Side-chain edits in a minibinder against UPF0250 protein SD28_04840

The target was the UPF0250 protein SD28_04840 from Francisellaceae.

Target sequence: MSEQEQKETFFEFPCQFPIKIMANPQKETVEFILGVFEKYVPNHEKIDFKTKESKTGKYISITAIFEADSKEQLDNIYKEISAYPEVHMVL

Starting binder sequence: GVLFEVTMDFEDLNQAEAAKAVVELLKSLGYNENAELLEENVEEYEEEIGELIGRRILQRLDDGRRITVLFKKKDGNRIRAIVTIEQ

Modelled complex:
């Protein structure tokens, strides 16, 4: 990894990384999100997923805390989840 | 392309101030629902996780545009928030 690439990431990998997703509460949307983690995270069964309703009940909040292996892995997860029409926010 | 971009700087690594300013910016632009989502989740995020620096927040608008918020460390003691809206 080049010195520039290390300076551009704010994380030392591997690390425990939290991702929070606000999405429509449909079963298909949840299944899509879980599928993205299954695709990119080798030990996806160990991921600590927490879900709750938004204050208004209009959305669900999914928080995944997992061991992230690289910036590329994180970028792929963010890209696929944020592109899904039923997902409103990813942080 | 980029339709709108604002950069804001905050002293003393004050991430709570930075997050509030982004929320207020979104409200002033008329994106009240987006501002409320961000406000709710940033407050919980800070309590549970603690760091905004290096984090990226992405939201979709109903018309297909995207809001991106990025928090960066600036000059060792400041937080820079960059808010972008693009098609």
């Amino acid at each position: 990894m080049s010195e520039q690439e290390q300076k551009e990431t704010f994380f030392e990998f591997p690390c425990q990384f939290p991702i929070k997703i606000m999405a429509n509460p449909q079963k298909e949307t949840v299944e899509f999100i879980l599928g993205v983690f299954e695709k990119y995270v080798p030990n996806h069964e160990k991921i600590d997923f927490k879900t709750k309703e938004s204050k208004t009940g209009k959305y669900i909040s999914i928080t995944a805390i997992f061991e992230a292996d690289s910036k590329e892995q994180l970028d792929n997860i963010y890209k696929e989840i944020s592109a899904y029409p039923e997902v409103h926010m990813v942080l | 392309g980029v339709l709108f971009e604002v950069t804001m700087d905050f002293e003393d690594l004050n991430q709570a101030e930075a997050a509030k300013a982004v929320v207020e910016l979104l409200k002033s632009l008329g994106y009240n629902e987006n501002a409320e989502l961000l406000e709710e989740n940033v407050e919980e995020y800070e309590e549970e996780i603690g760091e905004l620096i290096g984090r990226r927040i992405l939201q979709r608008l109903d018309d297909g545009r995207r809001i991106t918020v990025l928090f960066k460390k600036k000059d060792g003691n400041r937080i820079r928030a960059i808010v972008t809206i693009e098609q």

All structures and changes in binding described here were predicted by computer, and none was measured.

The first candidate changed V to R at position 83, in the binder's fourth strand, where valine had no steady contact with the target. With R83 in place, the binder was predicted to underperform the template, meaning the best design so far, here the starting sequence. It could not be placed reliably on the target. A charge in place of a hydrophobic strand residue may have disturbed the binder's own fold.

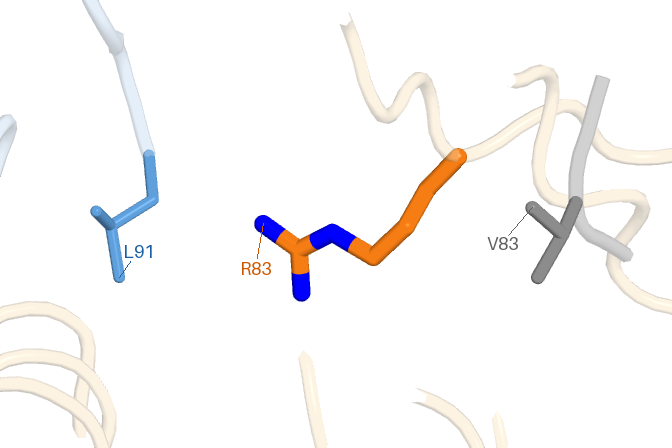
V to R at position 83, overlaid on the template's pose near target L91, with the old side chain gray, the new one orange and target residues blue. Each close-up shows one of several predicted models, with close polar atoms joined by dashes; the text goes by what most predictions agree on, which may be fewer bonds.

The next edit was E to Y at position 33, in the second helix, where glutamate formed a salt bridge with target K58 and a hydrogen bond with target Y59. In the prediction, the Y33 variant performed on par with the template and was not kept. Tyrosine hydrogen-bonded to target H88 instead, and binder R55 gained a bond to the backbone of target L91. The gains and losses probably balanced.

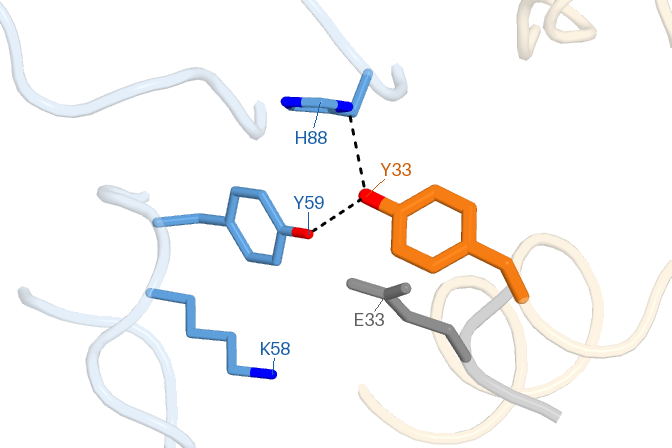
E to Y at position 33, with target K58, Y59 and H88.

Further along that helix, I to Y at position 49 replaced a side chain resting against target P18. Predicted recognition of the target was poorer than in the template. No dependable binding arrangement emerged, so it is only an inference that the rigid ring and its hydroxyl suited this site less well than an aliphatic group.

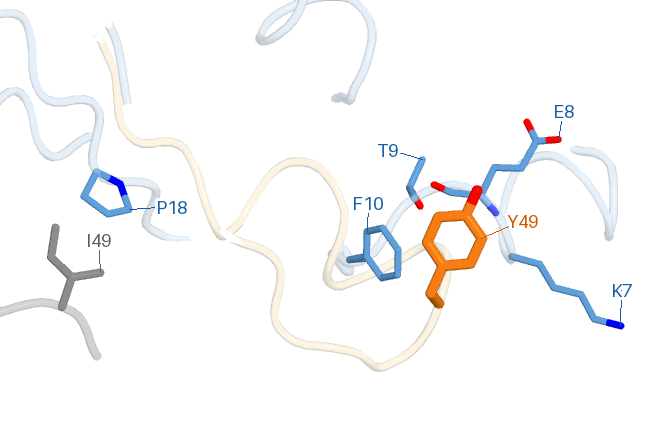
I to Y at position 49, overlaid on the template's pose, with target K7, E8, T9, F10 and P18.

The edit G to F at position 54 added a side chain to a loop residue that only grazed target F10 and F11. As modelled, the variant looked like neither a better nor a worse binder than the template, so glycine stayed. The new ring packed against both phenylalanines, but binder R55 lost its contacts with target F17 and the backbone of P18. The loop seemed to have traded one set of interactions for another.

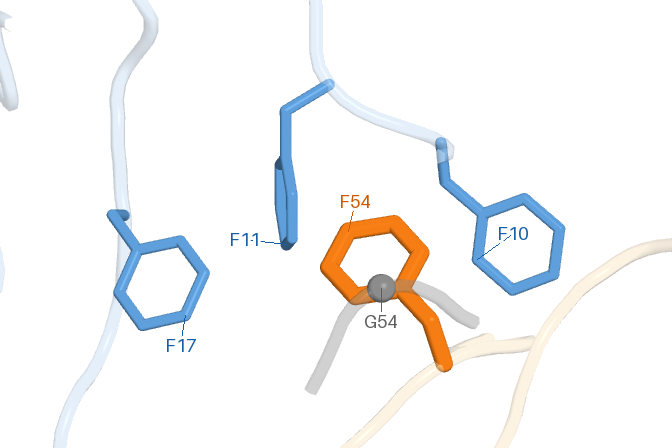
G to F at position 54, with the earlier binder overlaid on the new pose beside target F10, F11 and F17.

In the second strand, R to M at position 56 replaced an arginine that paired with target D75. The M56 form was predicted to perform far worse than the template. Its placement was uncertain, but neutral methionine cannot form a salt bridge, and leaving the aspartate without that partner may have contributed.

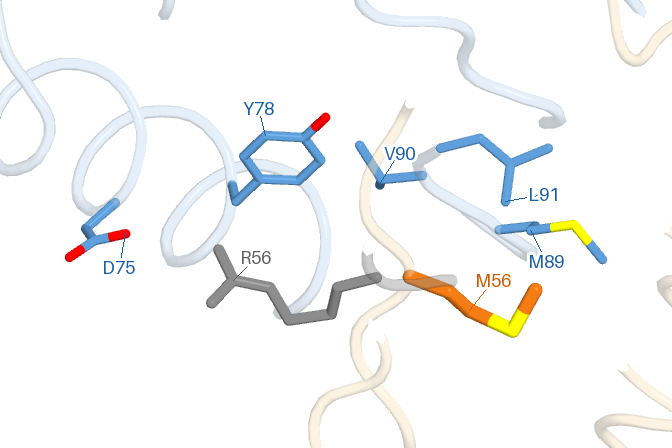
R to M at position 56, with target D75, Y78, M89, V90 and L91.

Another candidate carried E to T at position 40, where the helical glutamate lay against target K55 and hydrogen-bonded to its backbone. With T40 in place, predicted binding fell far short of the template's, and the complex had no trustworthy geometry. Threonine was probably too short to reach the same backbone, and side chains branched at the beta carbon also tend to destabilize helices.

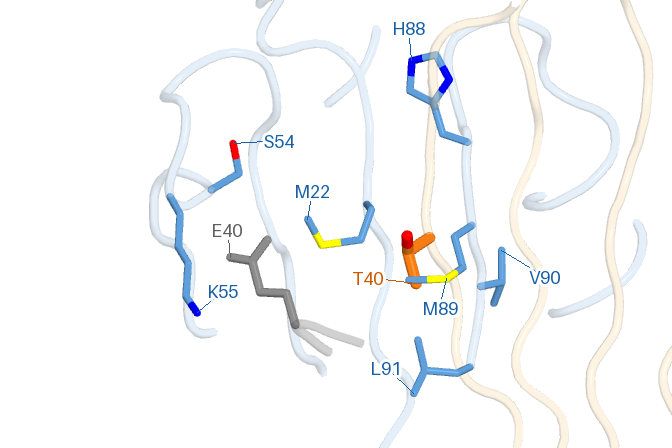
E to T at position 40, overlaid on the template's pose, with target M22, S54, K55 and H88 through L91.

The edit L to I at position 58 altered a second-strand residue that packed against target Y78 and S82 and shared a backbone hydrogen bond with target V90. In the calculation, the variant performed worse than the template and found no reliable position on the target. Although the two residues are isomers, moving the branch closer to the main chain may have spoiled the fit where the binder and target strands met.

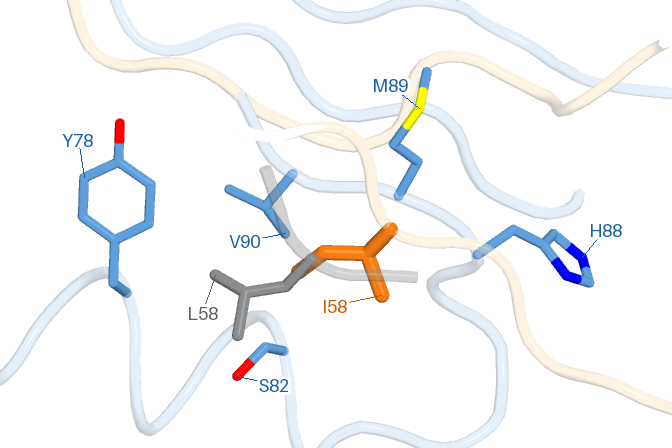
L to I at position 58, overlaid on the template's pose, with target Y78, S82 and V90.

Next door, Q to N at position 59 shortened a side chain that leaned on target M89. Predicted recognition was poorer than in the template, and the new contacts could not be assigned with confidence. Since asparagine keeps the amide but has one less methylene, reach was probably what mattered.

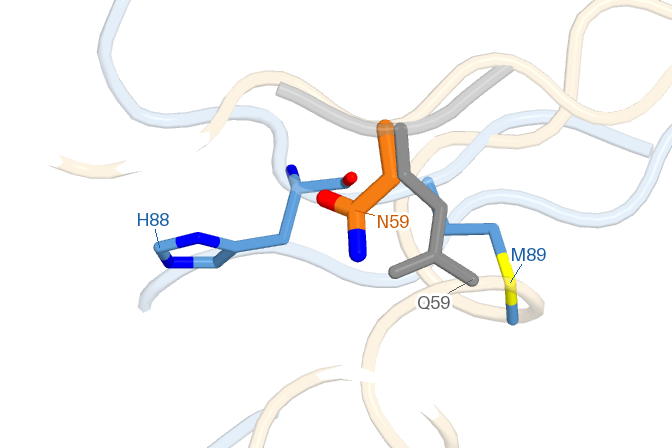
Q to N at position 59, overlaid on the template's pose, with target H88 and M89.

The edit I to L at position 49 returned to the helical contact with target P18. The variant was expected to bind about as well as the template and was not adopted. Leucine touched target P18 and K20, while binder R55 and R60 gained hydrogen bonds near the target's C terminus. Together with the tyrosine result, this suggested that the site accepted medium-sized aliphatic groups of either shape.

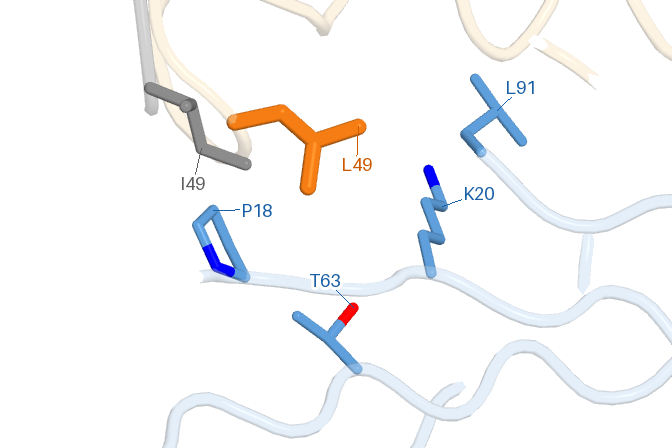
I to L at position 49, with target P18, K20, T63 and L91.

In the third strand, R to N at position 66 replaced an arginine that only brushed target S82. The N66 form was computed to perform worse than the template, with no well-defined placement. So faint an original contact did not explain the loss.

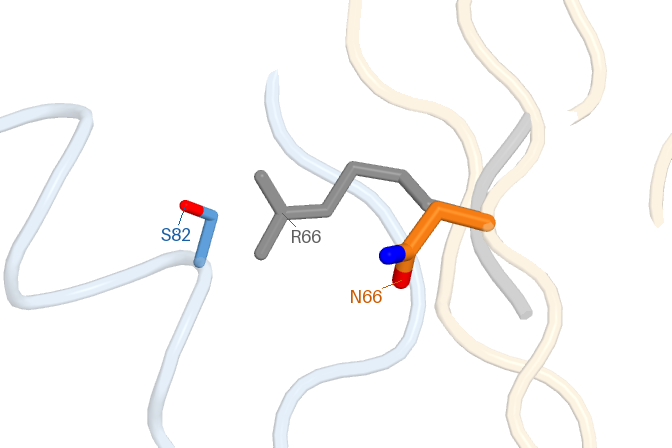
R to N at position 66, overlaid on the template's pose, with target S82.

The edit N to A at position 41 fell in the second helix, where asparagine hydrogen-bonded to target K20 and packed against it and target M22, M89 and L91. With A41 in place, the binder was predicted to outbind the template by a wide margin, and it became the new template. Alanine gave up the lysine but kept the hydrophobic neighbors. Binder E44, E48 and R60 gained hydrogen bonds to target S61, T63 and the backbone of S82, respectively, although other links disappeared, including the salt bridge from binder R56 to target D75. A likely reason for the gain was that burying a polar amide against a greasy patch had cost more than its hydrogen bond repaid.

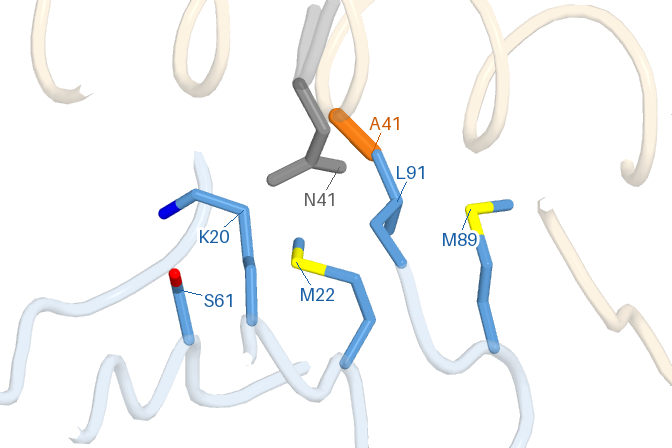
N to A at position 41, with target K20, M22, S61, M89 and L91.

On this template, L to I at position 38 reshaped a helical side chain that sat against target M89. The variant performed worse than the template in the prediction. Isoleucine scarcely reached that methionine, binder L37 also lost it, and binder A41 lost target L91. The altered branching apparently loosened the surrounding hydrophobic cluster.

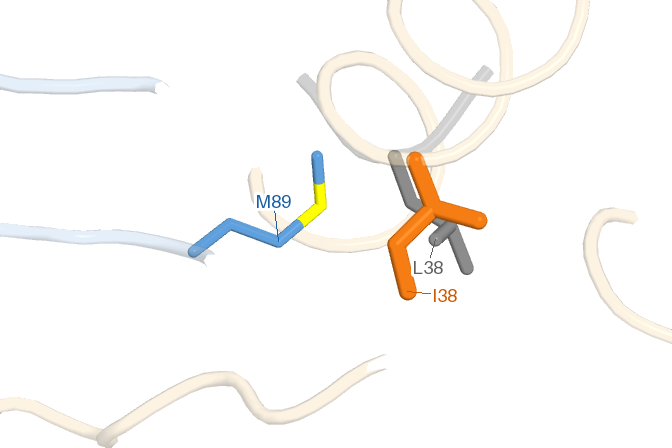
L to I at position 38, with target M89.

The edit G to L at position 54 revisited the loop glycine, which now made only glancing contact with target T9. Predicted recognition improved over the template, and L54 was carried forward alongside A41. Leucine packed against target L91, while binder Y45, I49 and I53 gained contacts with target P18, I65 and F11, respectively. Some contacts of binder A41, R55 and I57 were lost. Leucine may have seated the loop better by reaching a different surface from the one phenylalanine had used, although the two were tried on different templates.

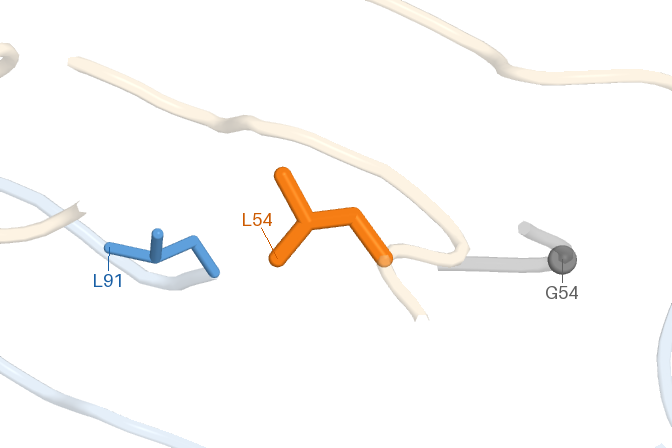
G to L at position 54, with the earlier binder overlaid on the new pose beside target L91.

Next, A to F at position 41 enlarged the helical residue touching target M22 and M89. As modelled, the variant looked no better and no worse than the template, so alanine remained. The ring spread across target K20, I21, M22, S61, M89 and L91, but binder E40 and E43 lost interactions with the target loop at S54 and K55. Both small and large nonpolar groups thus seemed acceptable, with the extra packing perhaps offset by those losses.

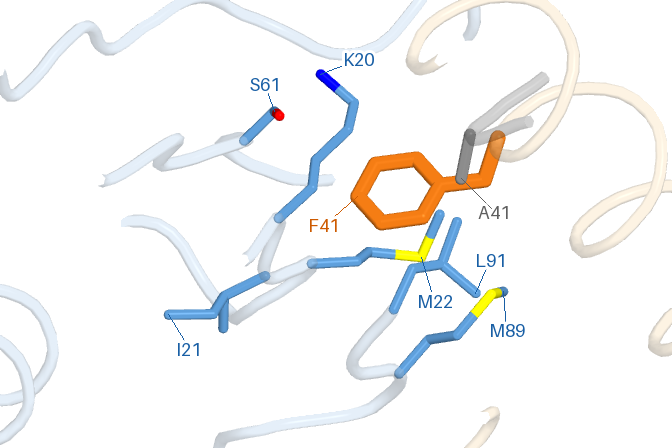
A to F at position 41, with target K20, I21, M22, S61, M89 and L91.

The edit L to D at position 13 put a charge on a loop residue that lightly touched target F10. The D13 form was predicted to perform on a par with the template and was set aside. Aspartate made no lasting contact, and elsewhere a salt bridge from binder E44 to target K52 appeared as some packing was lost. The position was probably too peripheral to matter much.

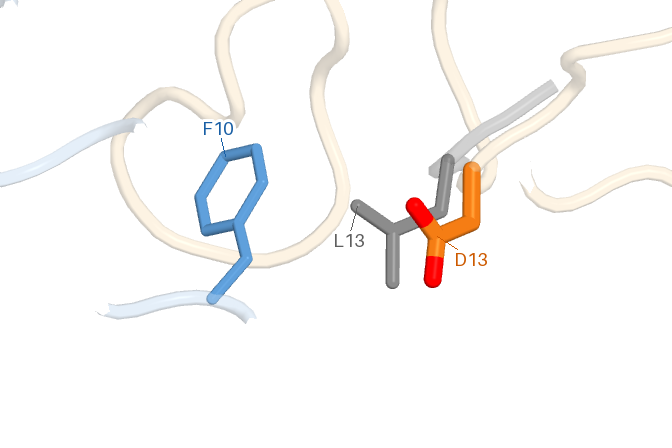
L to D at position 13, with target F10.

Back in the second helix, Y to V at position 45 removed a ring that lay over target P18 and K20. With V45 in place, the modelled binder underperformed the template. Valine kept the lysine contact but not the proline, presumably because it was too short to span both.

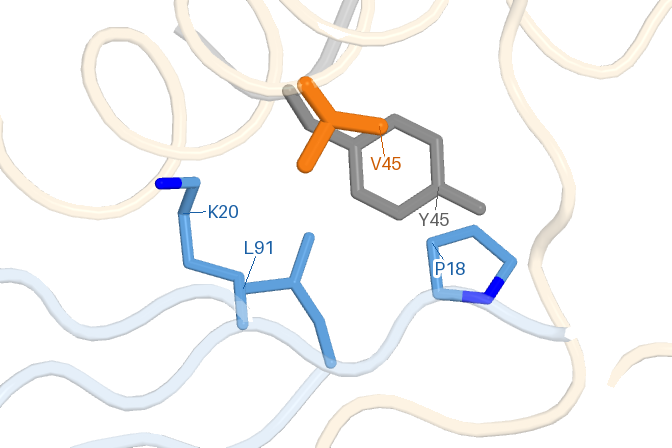
Y to V at position 45, with target P18, K20 and L91.

The edit R to I at position 56 replaced the strand arginine, which in this template again paired with target D75 and also rested on target Y78. Against the target, the variant was computed to do worse than the template. Isoleucine contacted target E3 and K7 instead, and binder Y45, I49 and I53 lost the packing that had come with L54. As with methionine, a nonpolar group seemed a poor substitute for a long, positive side chain.

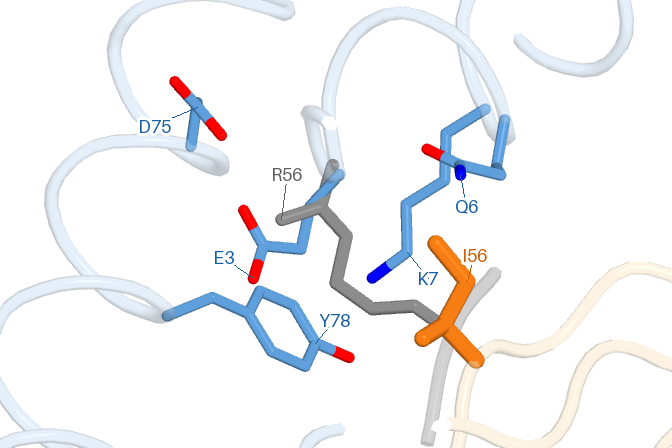
R to I at position 56, with target E3, Q6, K7, D75 and Y78.

The edit R to D at position 55 reversed a charge in the loop. The arginine had packed against target F11, F17 and L74 and formed a salt bridge with target D75, while lying near the positive target K71. Predicted recognition improved over the template, and the edit was kept. Aspartate still touched both phenylalanines, and binder A41 regained target L91, although binder K72 lost its salt bridge with target E8. Relief of repulsion from target K71 may have outweighed the lost pairings.

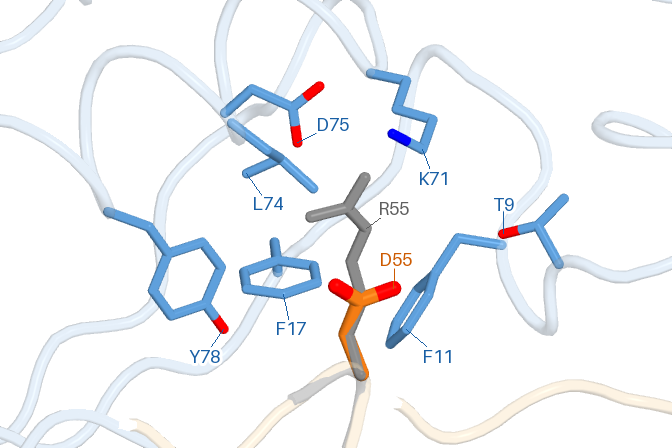
R to D at position 55, with target F11, F17, K71, L74 and D75.

The best design overall combined N to A at position 41, G to L at position 54 and R to D at position 55. It was predicted to bind far better than the starting design, with a confidently modelled interface.

Final binder sequence: GVLFEVTMDFEDLNQAEAAKAVVELLKSLGYNENAELLEEAVEEYEEEIGELILDRILQRLDDGRRITVLFKKKDGNRIRAIVTIEQ

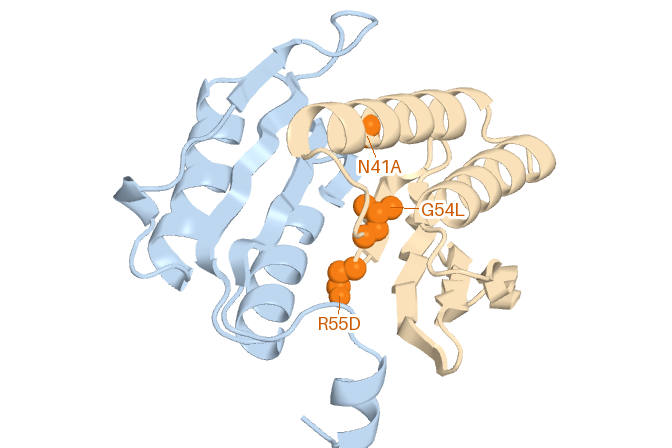
The final complex, with the target pale blue, the binder pale orange and side chains that differ from the start as orange spheres.

Taken together, the predictions favored a binder helix presenting a nonpolar face to target M22, M89 and L91. That face had leucines at binder positions 37 and 38 and alanine at 41, where phenylalanine did about as well. Further along, they favored a long glutamate at 40 for the backbone of target K55, tyrosine at 45, and isoleucine or leucine at 49 for target P18. Binder E44 and E48 supplied negative charge beside target K20.

In the binder's loop and second strand, the predictions favored leucine at 54, aspartate over arginine at 55, arginine at 56 facing target D75, leucine at 58 where the backbones paired, and glutamine at 59. They disfavored a polar amide at 41, tyrosine at 49, nonpolar replacements at 56, a shorter amide at 59, and the beta-branched residues tried at 38, 40, 45 and 58. Binder R66 and V83 were also better retained, even though they had little or no contact with the target when edited.